# Side-chain edits in a minibinder for a bacterial CYTH domain-containing protein

The target is a bacterial CYTH domain-containing protein: MEIERKFLVLNDDFKAKATAVHNIIQAYLVADERCTVRIRLCNDEAYLTIKGKTNEGGLSRSEYEYSVPFEEAKEMLTLCLPGYIMKQRYCVPHKGHVWEVDVFEGRHKGLVIAEVELATEDESIELPDWIGNEVTGDKRYYNSFIAGIQK

The starting minibinder: MSDMEFFVVLIPRQLERMLKERKKGDSVEPLLELAQAGFQALEFIAKSEGTKGAKKEAKRLKKRLKKELRKLFKKYGLDFDKLMKEYEEAN

Backbone model:
């Protein structure tokens, strides 16, 4: 189960506070209302991720993630729907949580989305100064929508 | 095979699948979006590696990808250079 909140950001102050940066290329084998099946290249590692439908509150969805051999993941990309996400993910610790700030490249250059994973849906968090409007549950900010997958 | 070289193989494969399934009246824009994503992926990977060698290789592979896409589009009666120029000017 993945429980998360999503936000826009006000500035790039998060970059100086990051403890890691990951380079991500990903695409989708399946992207519909029922579920998504995603292939992700993350630095020199690769993952297959299945996510279920987001709940009514917009915070929670089932998630199943598996490490896969990198060369096989590249081959699986040939099977994916056309539509690629390229982004840098900054990992930023703040007041007991780790924020993942995605800086999109390519077609969506300029888009920046911050996410924070929660232990429970009602967990309180302290927002960093650089956090803007919350967009949790807004499907326009889901990676599958950003990838431009139609169907 | 390097990650950049793999994308030079990947993009034409996906485009050919789309071209085979393309029907009368379908927009060419999704084809050009995918082609552009291929060029952008080469740049992204080169930036991620951060070396002069990676930048040089990305330029070489973009030229190779462009040649492959010209041949592929021509096979389906399309002028890649003209369409891509129009796409870039509109976007």
């Amino acid at each position: 189960m993945e429980i998360e909140r999503k936000f826009l950001v006000l500035n790039d102050d998060f970059k100086a506070k990051a403890t890691a940066v990951h380079n991500i290329i990903q695409a989708y084998l399946v992207a519909d209302e029922r579920c998504t099946v995603r292939i992700r290249l993350c630095n020199d590692e690769a993952y297959l991720t299945i996510k279920g439908k987001t709940n009514e509150g917009g915070l929670s969805r089932s998630e199943y993630e598996y490490s896969v051999p990198f060369e096989e993941a590249k081959e699986m990309l040939t099977l994916c729907l056309p539509g690629y996400i390229m982004k840098q993910r900054y990992c930023v610790p703040h007041k007991g949580h780790v924020w993942e700030v995605d800086v999109f490249e390519g077609r969506h250059k300029g888009l920046v989305i911050a996410e924070v994973e929660l232990a429970t849906e009602d967990e309180s968090i302290e927002l960093p100064d650089w956090i803007g409007n919350e967009v949790t549950g807004d499907k326009r900010y889901y990676n599958s929508f950003i990838a431009g997958i139609q169907k | 095979m390097s990650d950049m070289e793999f994308f030079v193989v990947l993009i034409p494969r996906q485009l050919e699948r789309m071209l085979k399934e393309r029907k009368k009246g379908d927009s060419v824009e999704p084809l050009l979006e995918l082609a552009q994503a291929g060029f952008q992926a080469l740049e992204f990977i080169a930036k991620s590696e951060g070396t002069k060698g990676a930048k040089k290789e990305a330029k070489r592979l973009k030229k190779r990808l462009k040649k492959e896409l010209r041949k592929l589009f021509k096979k389906y009666g399309l002028d890649f250079d003209k369409l891509m120029k129009e796409y870039e000017e509109a976007n």

All structures and effects on binding described here are computed predictions, not measurements.

## Trial 1: Ile7, Met14 and Glu47

The starting binder, our first incumbent, receives isoleucine in place of Phe7, methionine in place of Gln14 and glutamate in place of Lys47. Predicted binding is greatly reduced. In the incumbent, Phe7 rests against target Ile25, Gln14 hydrogen-bonds to target Tyr84 and the Cys80 backbone, and Lys47 grazes target Glu105. Methionine cannot replace those bonds and glutamate could repel Glu105, but the variant cannot be placed reliably, so the cause stays open.

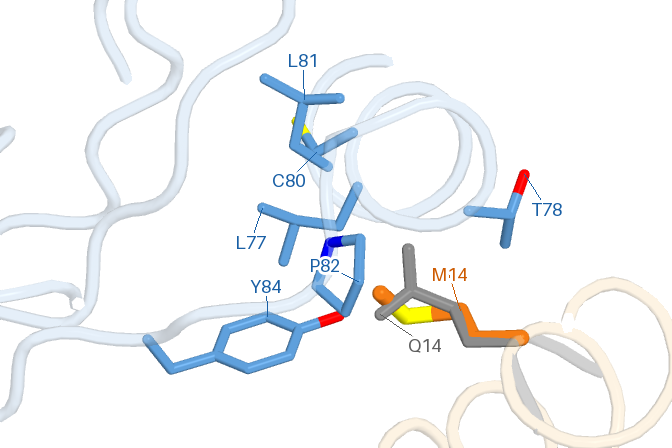
Methionine in place of Gln14, overlaid on the earlier pose, with the old side chain gray, the new one orange and target residues, including Cys80 and Tyr84, blue. Only one of the repeated predictions is pictured each time, with dashes for its possible hydrogen bonds; only those that persist from model to model count as bonds in the text.

## Trial 2: Asp40

Aspartate in place of Gln40 is predicted to improve binding, and this variant becomes the incumbent. The shorter side chain still touches target Met86 and Gly106 but gives up a hydrogen bond to the Arg107 backbone. Its negative charge may suit that nearby arginine, although no salt bridge appears.

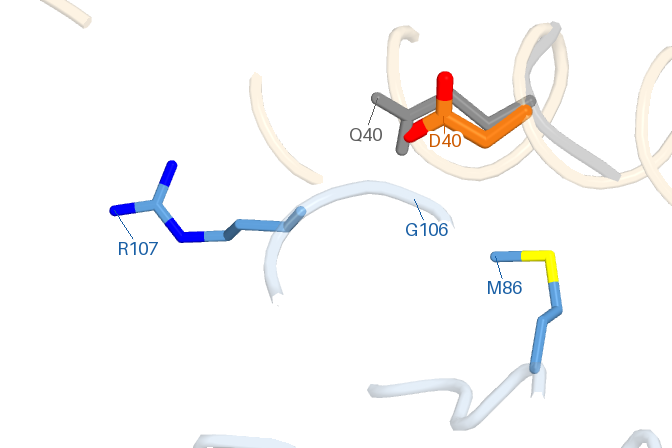
Aspartate in place of Gln40, beside target Met86, Gly106 and Arg107.

## Trial 3: Glu40

Glutamate in place of Asp40 is predicted to weaken binding sharply. It keeps the contacts with target Met86 and Gly106 and restores the bond to the Arg107 backbone, so contacts do not explain the loss. Since glutamine and glutamate both trail aspartate, length may matter more than that bond.

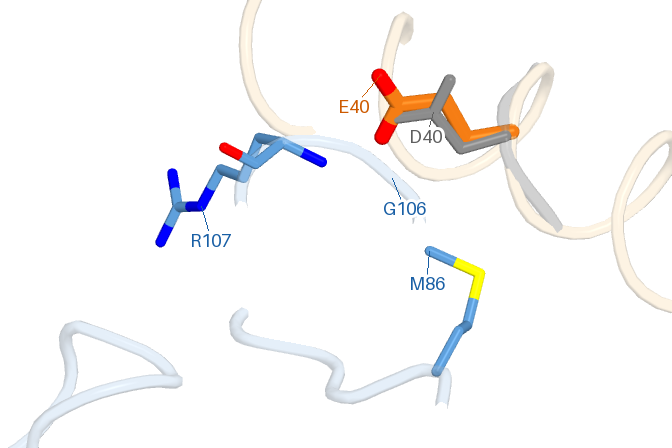
Glutamate in place of Asp40, beside target Met86, Gly106 and Arg107.

## Trial 4: Met7

With methionine in place of Phe7, predicted binding is greatly reduced. The ring lies against target Ile25, whereas methionine finds no lasting partner. Both are hydrophobic, but a flexible chain probably covers this patch less well than a rigid ring.

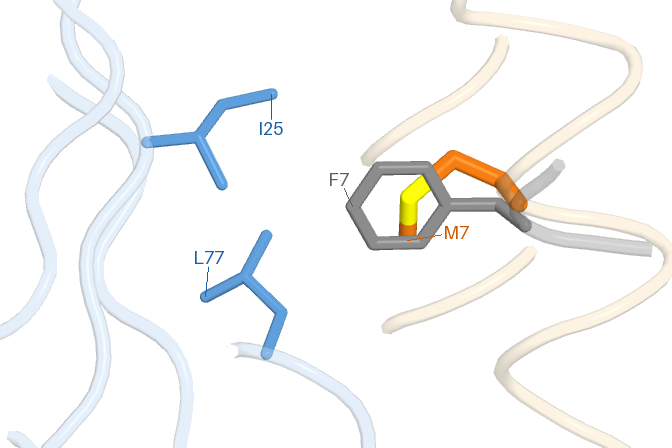
Methionine in place of Phe7, near target Ile25 and Leu77.

## Trial 5: Tyr7, Pro13 and Arg87

Tyrosine in place of Phe7, proline in place of Arg13 and arginine in place of Tyr87 are together predicted to be very harmful. No dependable complex emerges. The binder's Arg13 and Tyr87 only brush target Thr78 and Arg107, respectively. Proline may disrupt the first helix, or the new hydroxyl may sit poorly beside target Ile25.

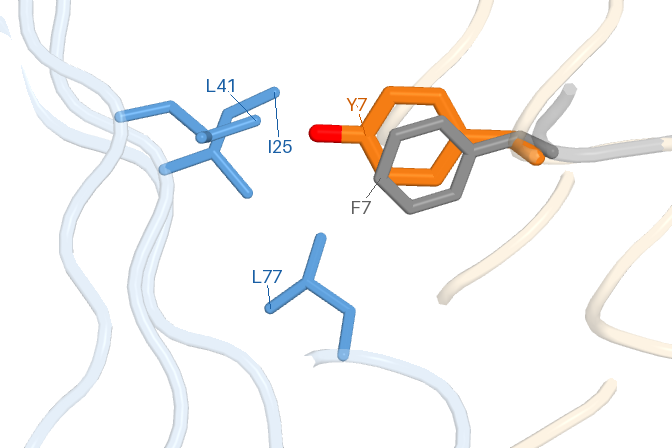
Tyrosine in place of Phe7, overlaid on the earlier pose, near target Ile25, Leu41 and Leu77.

## Trial 6: Asn3, Tyr44 and Thr48

This trial puts asparagine in place of Asp3, tyrosine in place of Phe44 and threonine in place of Ser48. Predicted binding is improved, and all three edits enter the incumbent.

Asn3 exchanges a salt bridge with target Lys74 for a hydrogen bond and removes a negative charge near target Glu71. Tyr44 retains most of the ring's packing and adds hydrogen bonds to the target backbone at Ile24 and Lys87. Thr48 loses serine's hydrogen bond to target Asn23 but lies against both Asn23 and Gln88. Each change is plausibly useful, and this trial cannot divide the credit.

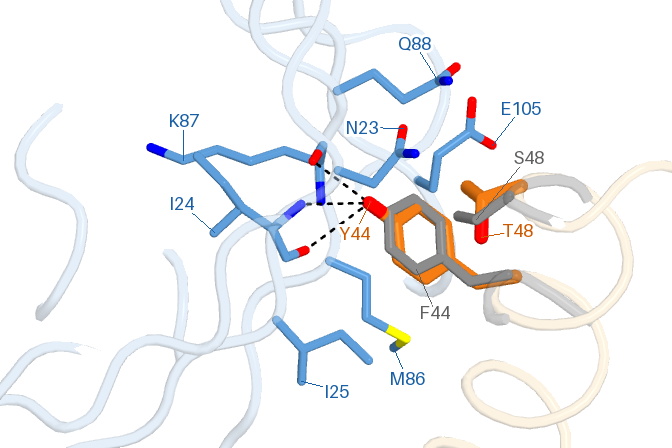
Tyrosine in place of Phe44 and threonine in place of Ser48, with target Asn23, Ile24, Lys87 and Gln88.

## Trial 7: Tyr17, Phe44 and Ser48

Tyrosine in place of Arg17, phenylalanine in place of Tyr44 and serine in place of Thr48 are predicted to impair binding. Position 17 loses its hydrogen bond to the target's Thr78 backbone, and position 44 loses those to the Ile24 and Lys87 backbone. Serine's restored bond to target Asn23 apparently does not compensate.

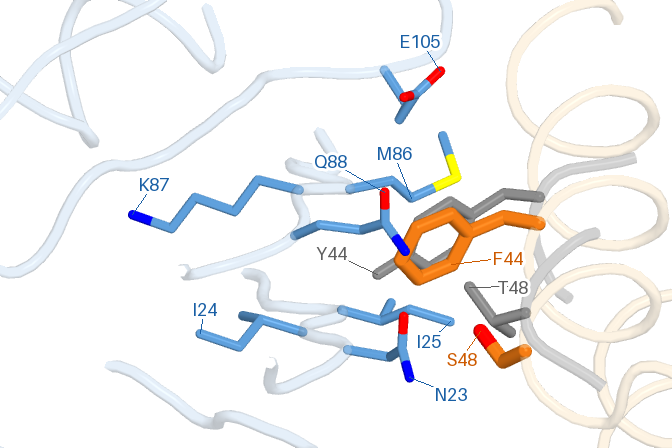
Phenylalanine in place of Tyr44 and serine in place of Thr48, with target Asn23, Ile24, Lys87 and Gln88.

## Trial 8: Arg10, Ser17 and Met44

With arginine in place of Leu10, serine in place of Arg17 and methionine in place of Tyr44, predicted binding is severely reduced. The variant's placement is uncertain. Leu10 normally nestles against target Leu77, Thr78 and Tyr84, where a long charged chain may fit badly, and the other edits remove groups that bond to the target backbone.

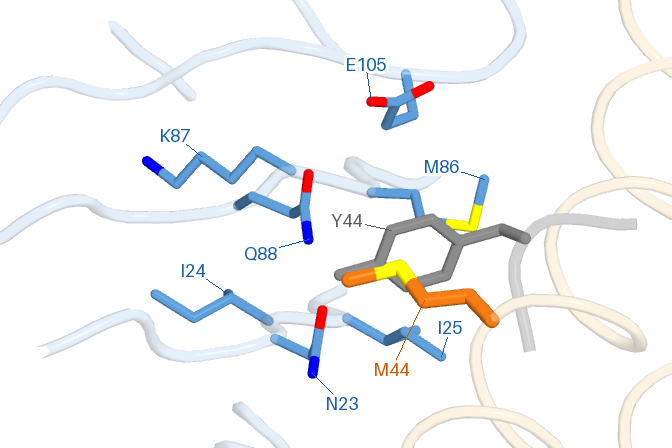
Methionine in place of Tyr44, near target Ile24, Ile25, Met86 and Lys87.

## Trial 9: Ser48

Serine in place of Thr48, now alone, is predicted to weaken binding. It still touches target Asn23 but no longer reaches Gln88. Threonine's extra methyl group therefore seems to supply useful packing.

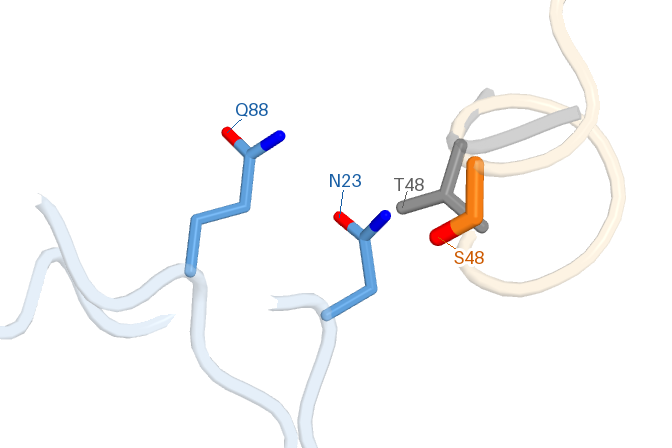
Serine in place of Thr48, beside target Asn23 and Gln88.

## Trial 10: Gly10, Asn13 and Ile14

The edits are glycine in place of Leu10, asparagine in place of Arg13 and isoleucine in place of Gln14. Together they are predicted to impair binding greatly, and they yield no trustworthy bound structure. Glycine removes leucine's packing surface and may loosen the helix, while isoleucine cannot make glutamine's hydrogen bonds to target Cys80 and Tyr84.

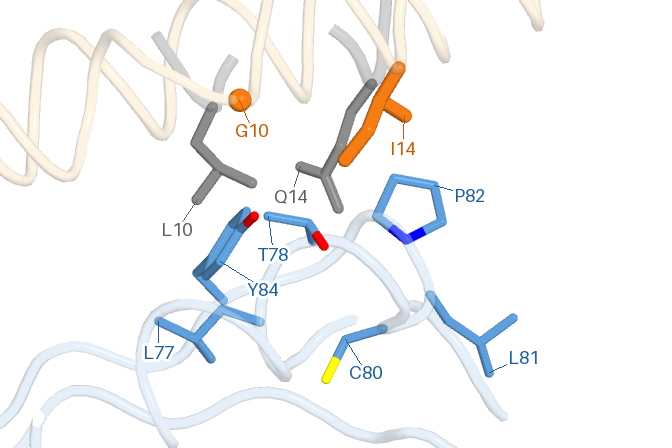
Isoleucine in place of Gln14 and glycine in place of Leu10, overlaid on the earlier pose, near target Leu77, Cys80 and Tyr84.

## Trial 11: Leu3

Leucine in place of Asn3 is predicted to strengthen binding and joins the incumbent. Asparagine touches target Phe70 and hydrogen-bonds to Lys74, whereas leucine settles against target Leu41 and Lys74. Nonpolar contact of this size seems worth more than the polar bond, and lysine's long carbon chain can be a good packing partner.

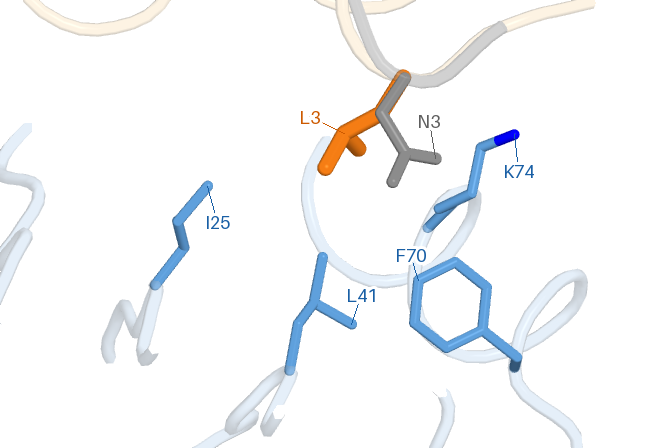
Leucine in place of Asn3, among target Ile25, Leu41, Phe70 and Lys74.

## Trial 12: Phe3

Phenylalanine in place of Leu3 is predicted to be very harmful. The ring keeps leucine's partners and adds target Ile25, but the binder's Met1 loses its backbone bond to target Lys74, and Thr48 parts from target Gln88. The extra bulk may shift the whole binder.

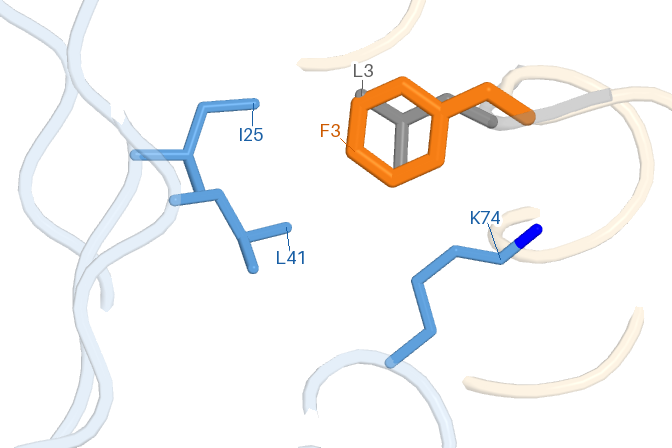
Phenylalanine in place of Leu3, among target Ile25, Leu41 and Lys74.

## Trial 13: Gln1, Gln6 and Phe44

Given glutamine in place of Met1, glutamine in place of Phe6 and phenylalanine in place of Tyr44, predicted binding is greatly reduced. The complex is too uncertain to show new contacts. Possible costs are the loss of Phe6's ring against target Lys74, Leu77 and Thr78, and of Tyr44's hydrogen-bonding hydroxyl.

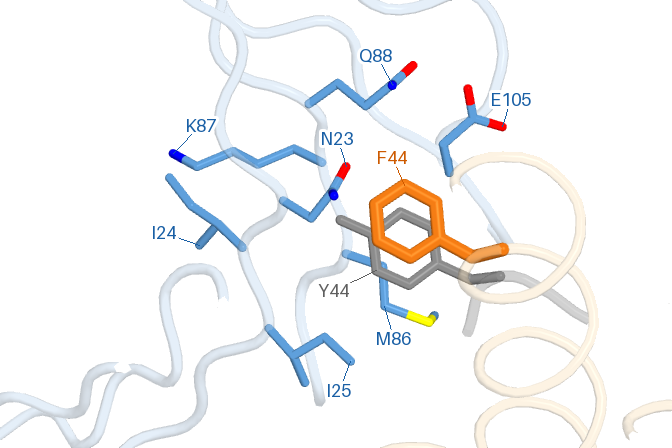
Phenylalanine in place of Tyr44, near target Ile24, Ile25, Met86 and Lys87.

## Trial 14: Trp6, Gly40 and Ser41

Tryptophan in place of Phe6, glycine in place of Asp40 and serine in place of Ala41 are predicted to weaken binding markedly. Trp6 keeps only target Thr78, and Gly40 loses target Gly106, although Ser41 gains a hydrogen bond to target Tyr84. The binder's Leu3 also leaves target Leu41 and Lys74 for Ile25, suggesting that the first helix sits differently.

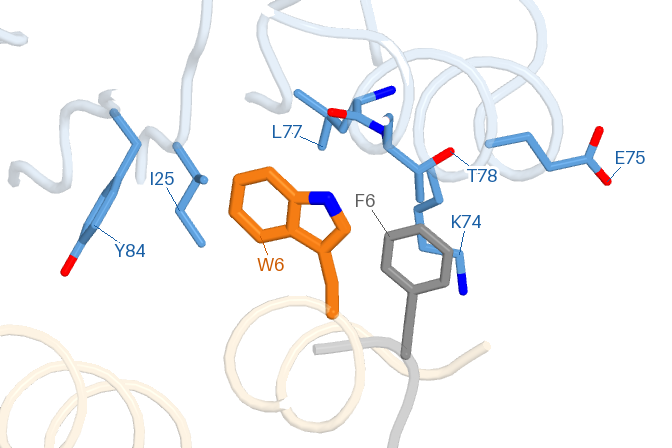
Tryptophan in place of Phe6, near target Lys74, Leu77 and Thr78.

## Trial 15: His17

With histidine in place of Arg17, predicted binding is reduced. Arginine hydrogen-bonds to the target's Thr78 backbone, while histidine makes no persistent contact. Tyrosine also lost this bond, so arginine's long, flexible reach probably matters.

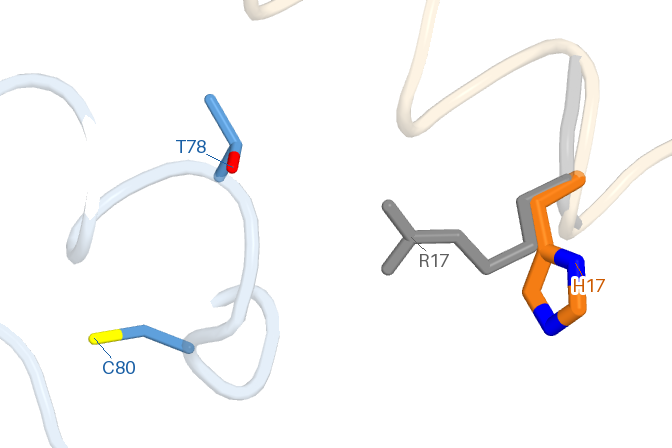
Histidine in place of Arg17, near target Thr78 and Cys80.

## Trial 16: Val1

Valine in place of Met1 leaves predicted binding essentially unchanged, and the incumbent stays. The hydrogen bond to target Lys74 survives, presumably because it comes from the binder's backbone.

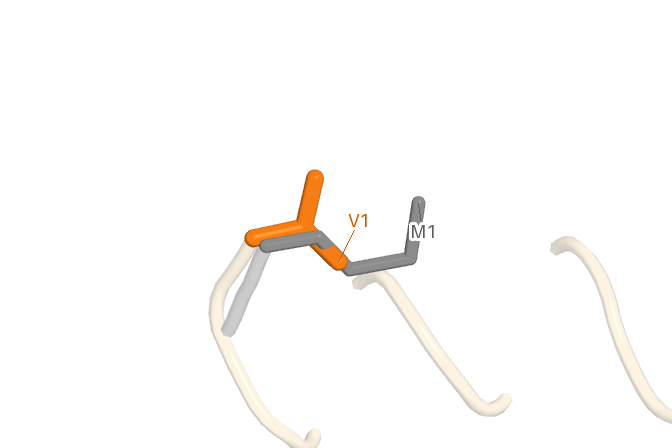
Valine in place of Met1, with no target residue close enough to draw.

## Trial 17: Leu7, Glu10 and Leu41

Leucine in place of Phe7, glutamate in place of Leu10 and leucine in place of Ala41 are together predicted to be roughly neutral, and are not carried forward. Leu7 loses target Ile25, and Glu10 retains only target Thr78. The binder's new Leu41, however, meets target Ile25, Tyr84 and Met86. Packing gained by the second helix may offset what the first gives up.

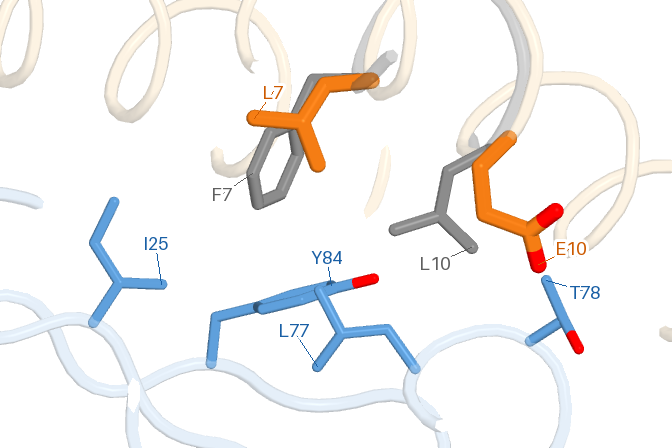
Glutamate in place of Leu10 and leucine in place of Phe7, near target Ile25, Leu77, Thr78 and Tyr84.

## Trial 18: Tyr1

Tyrosine in place of Met1 is predicted to be harmless but no real help, so methionine remains. The backbone bond to target Lys74 again persists, suggesting that this side chain matters little.

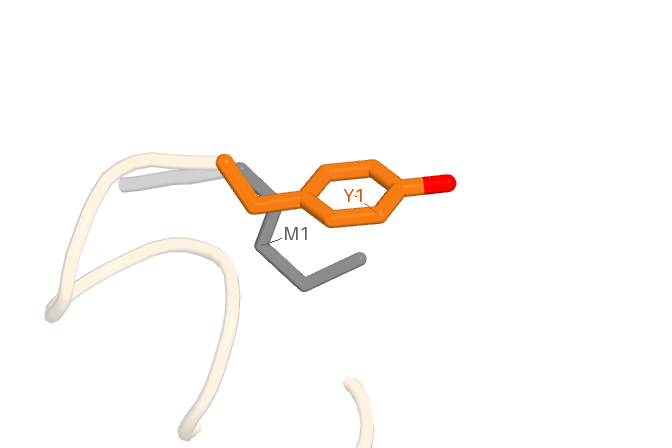
Tyrosine in place of Met1, with no target residue near enough to show.

## What the target wants from a binder

The best design overall comes from trial 11: MSLMEFFVVLIPRQLERMLKERKKGDSVEPLLELAQAGFDALEYIAKTEGTKGAKKEAKRLKKRLKKELRKLFKKYGLDFDKLMKEYEEAN

It carries Leu3, Asp40, Tyr44 and Thr48. Its interface is modelled with confidence, and predicted binding is greatly improved over the start.

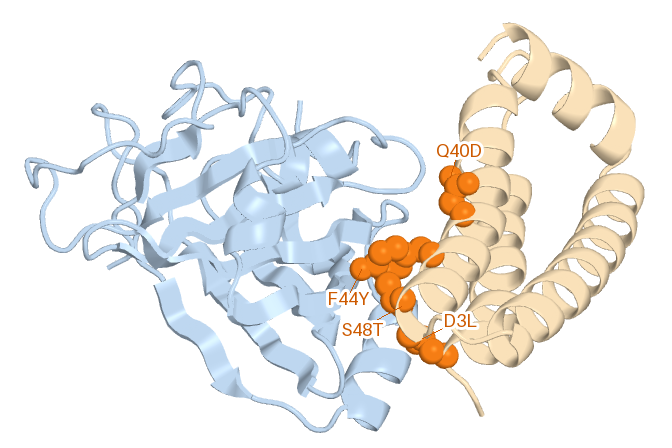
The whole final complex, with the target pale blue, the binder pale orange and side chains that differ from the start as orange spheres.

On the binder's first helix, the predictions favor a nonpolar face: leucine at 3 against target Leu41 and Lys74, and phenylalanines at 6 and 7 with leucine at 10 across target Ile25, Leu77, Thr78 and Tyr84. Beyond that face, they favor polar side chains that reach the target backbone, Gln14 and Arg17.

On the second helix, they favor a short aspartate at 40, tyrosine at 44 to combine packing with bonds to the target backbone, and threonine at 48 against target Asn23 and Gln88. The preferences at 6, 10, 14 and 44 are less certain because they rest on combined edits.

Position 1 is tolerant. The predictions disfavor a bulky ring at 3, methionine at 7, histidine at 17, longer side chains at 40 and serine at 48, as well as removing nonpolar packing without replacing it nearby.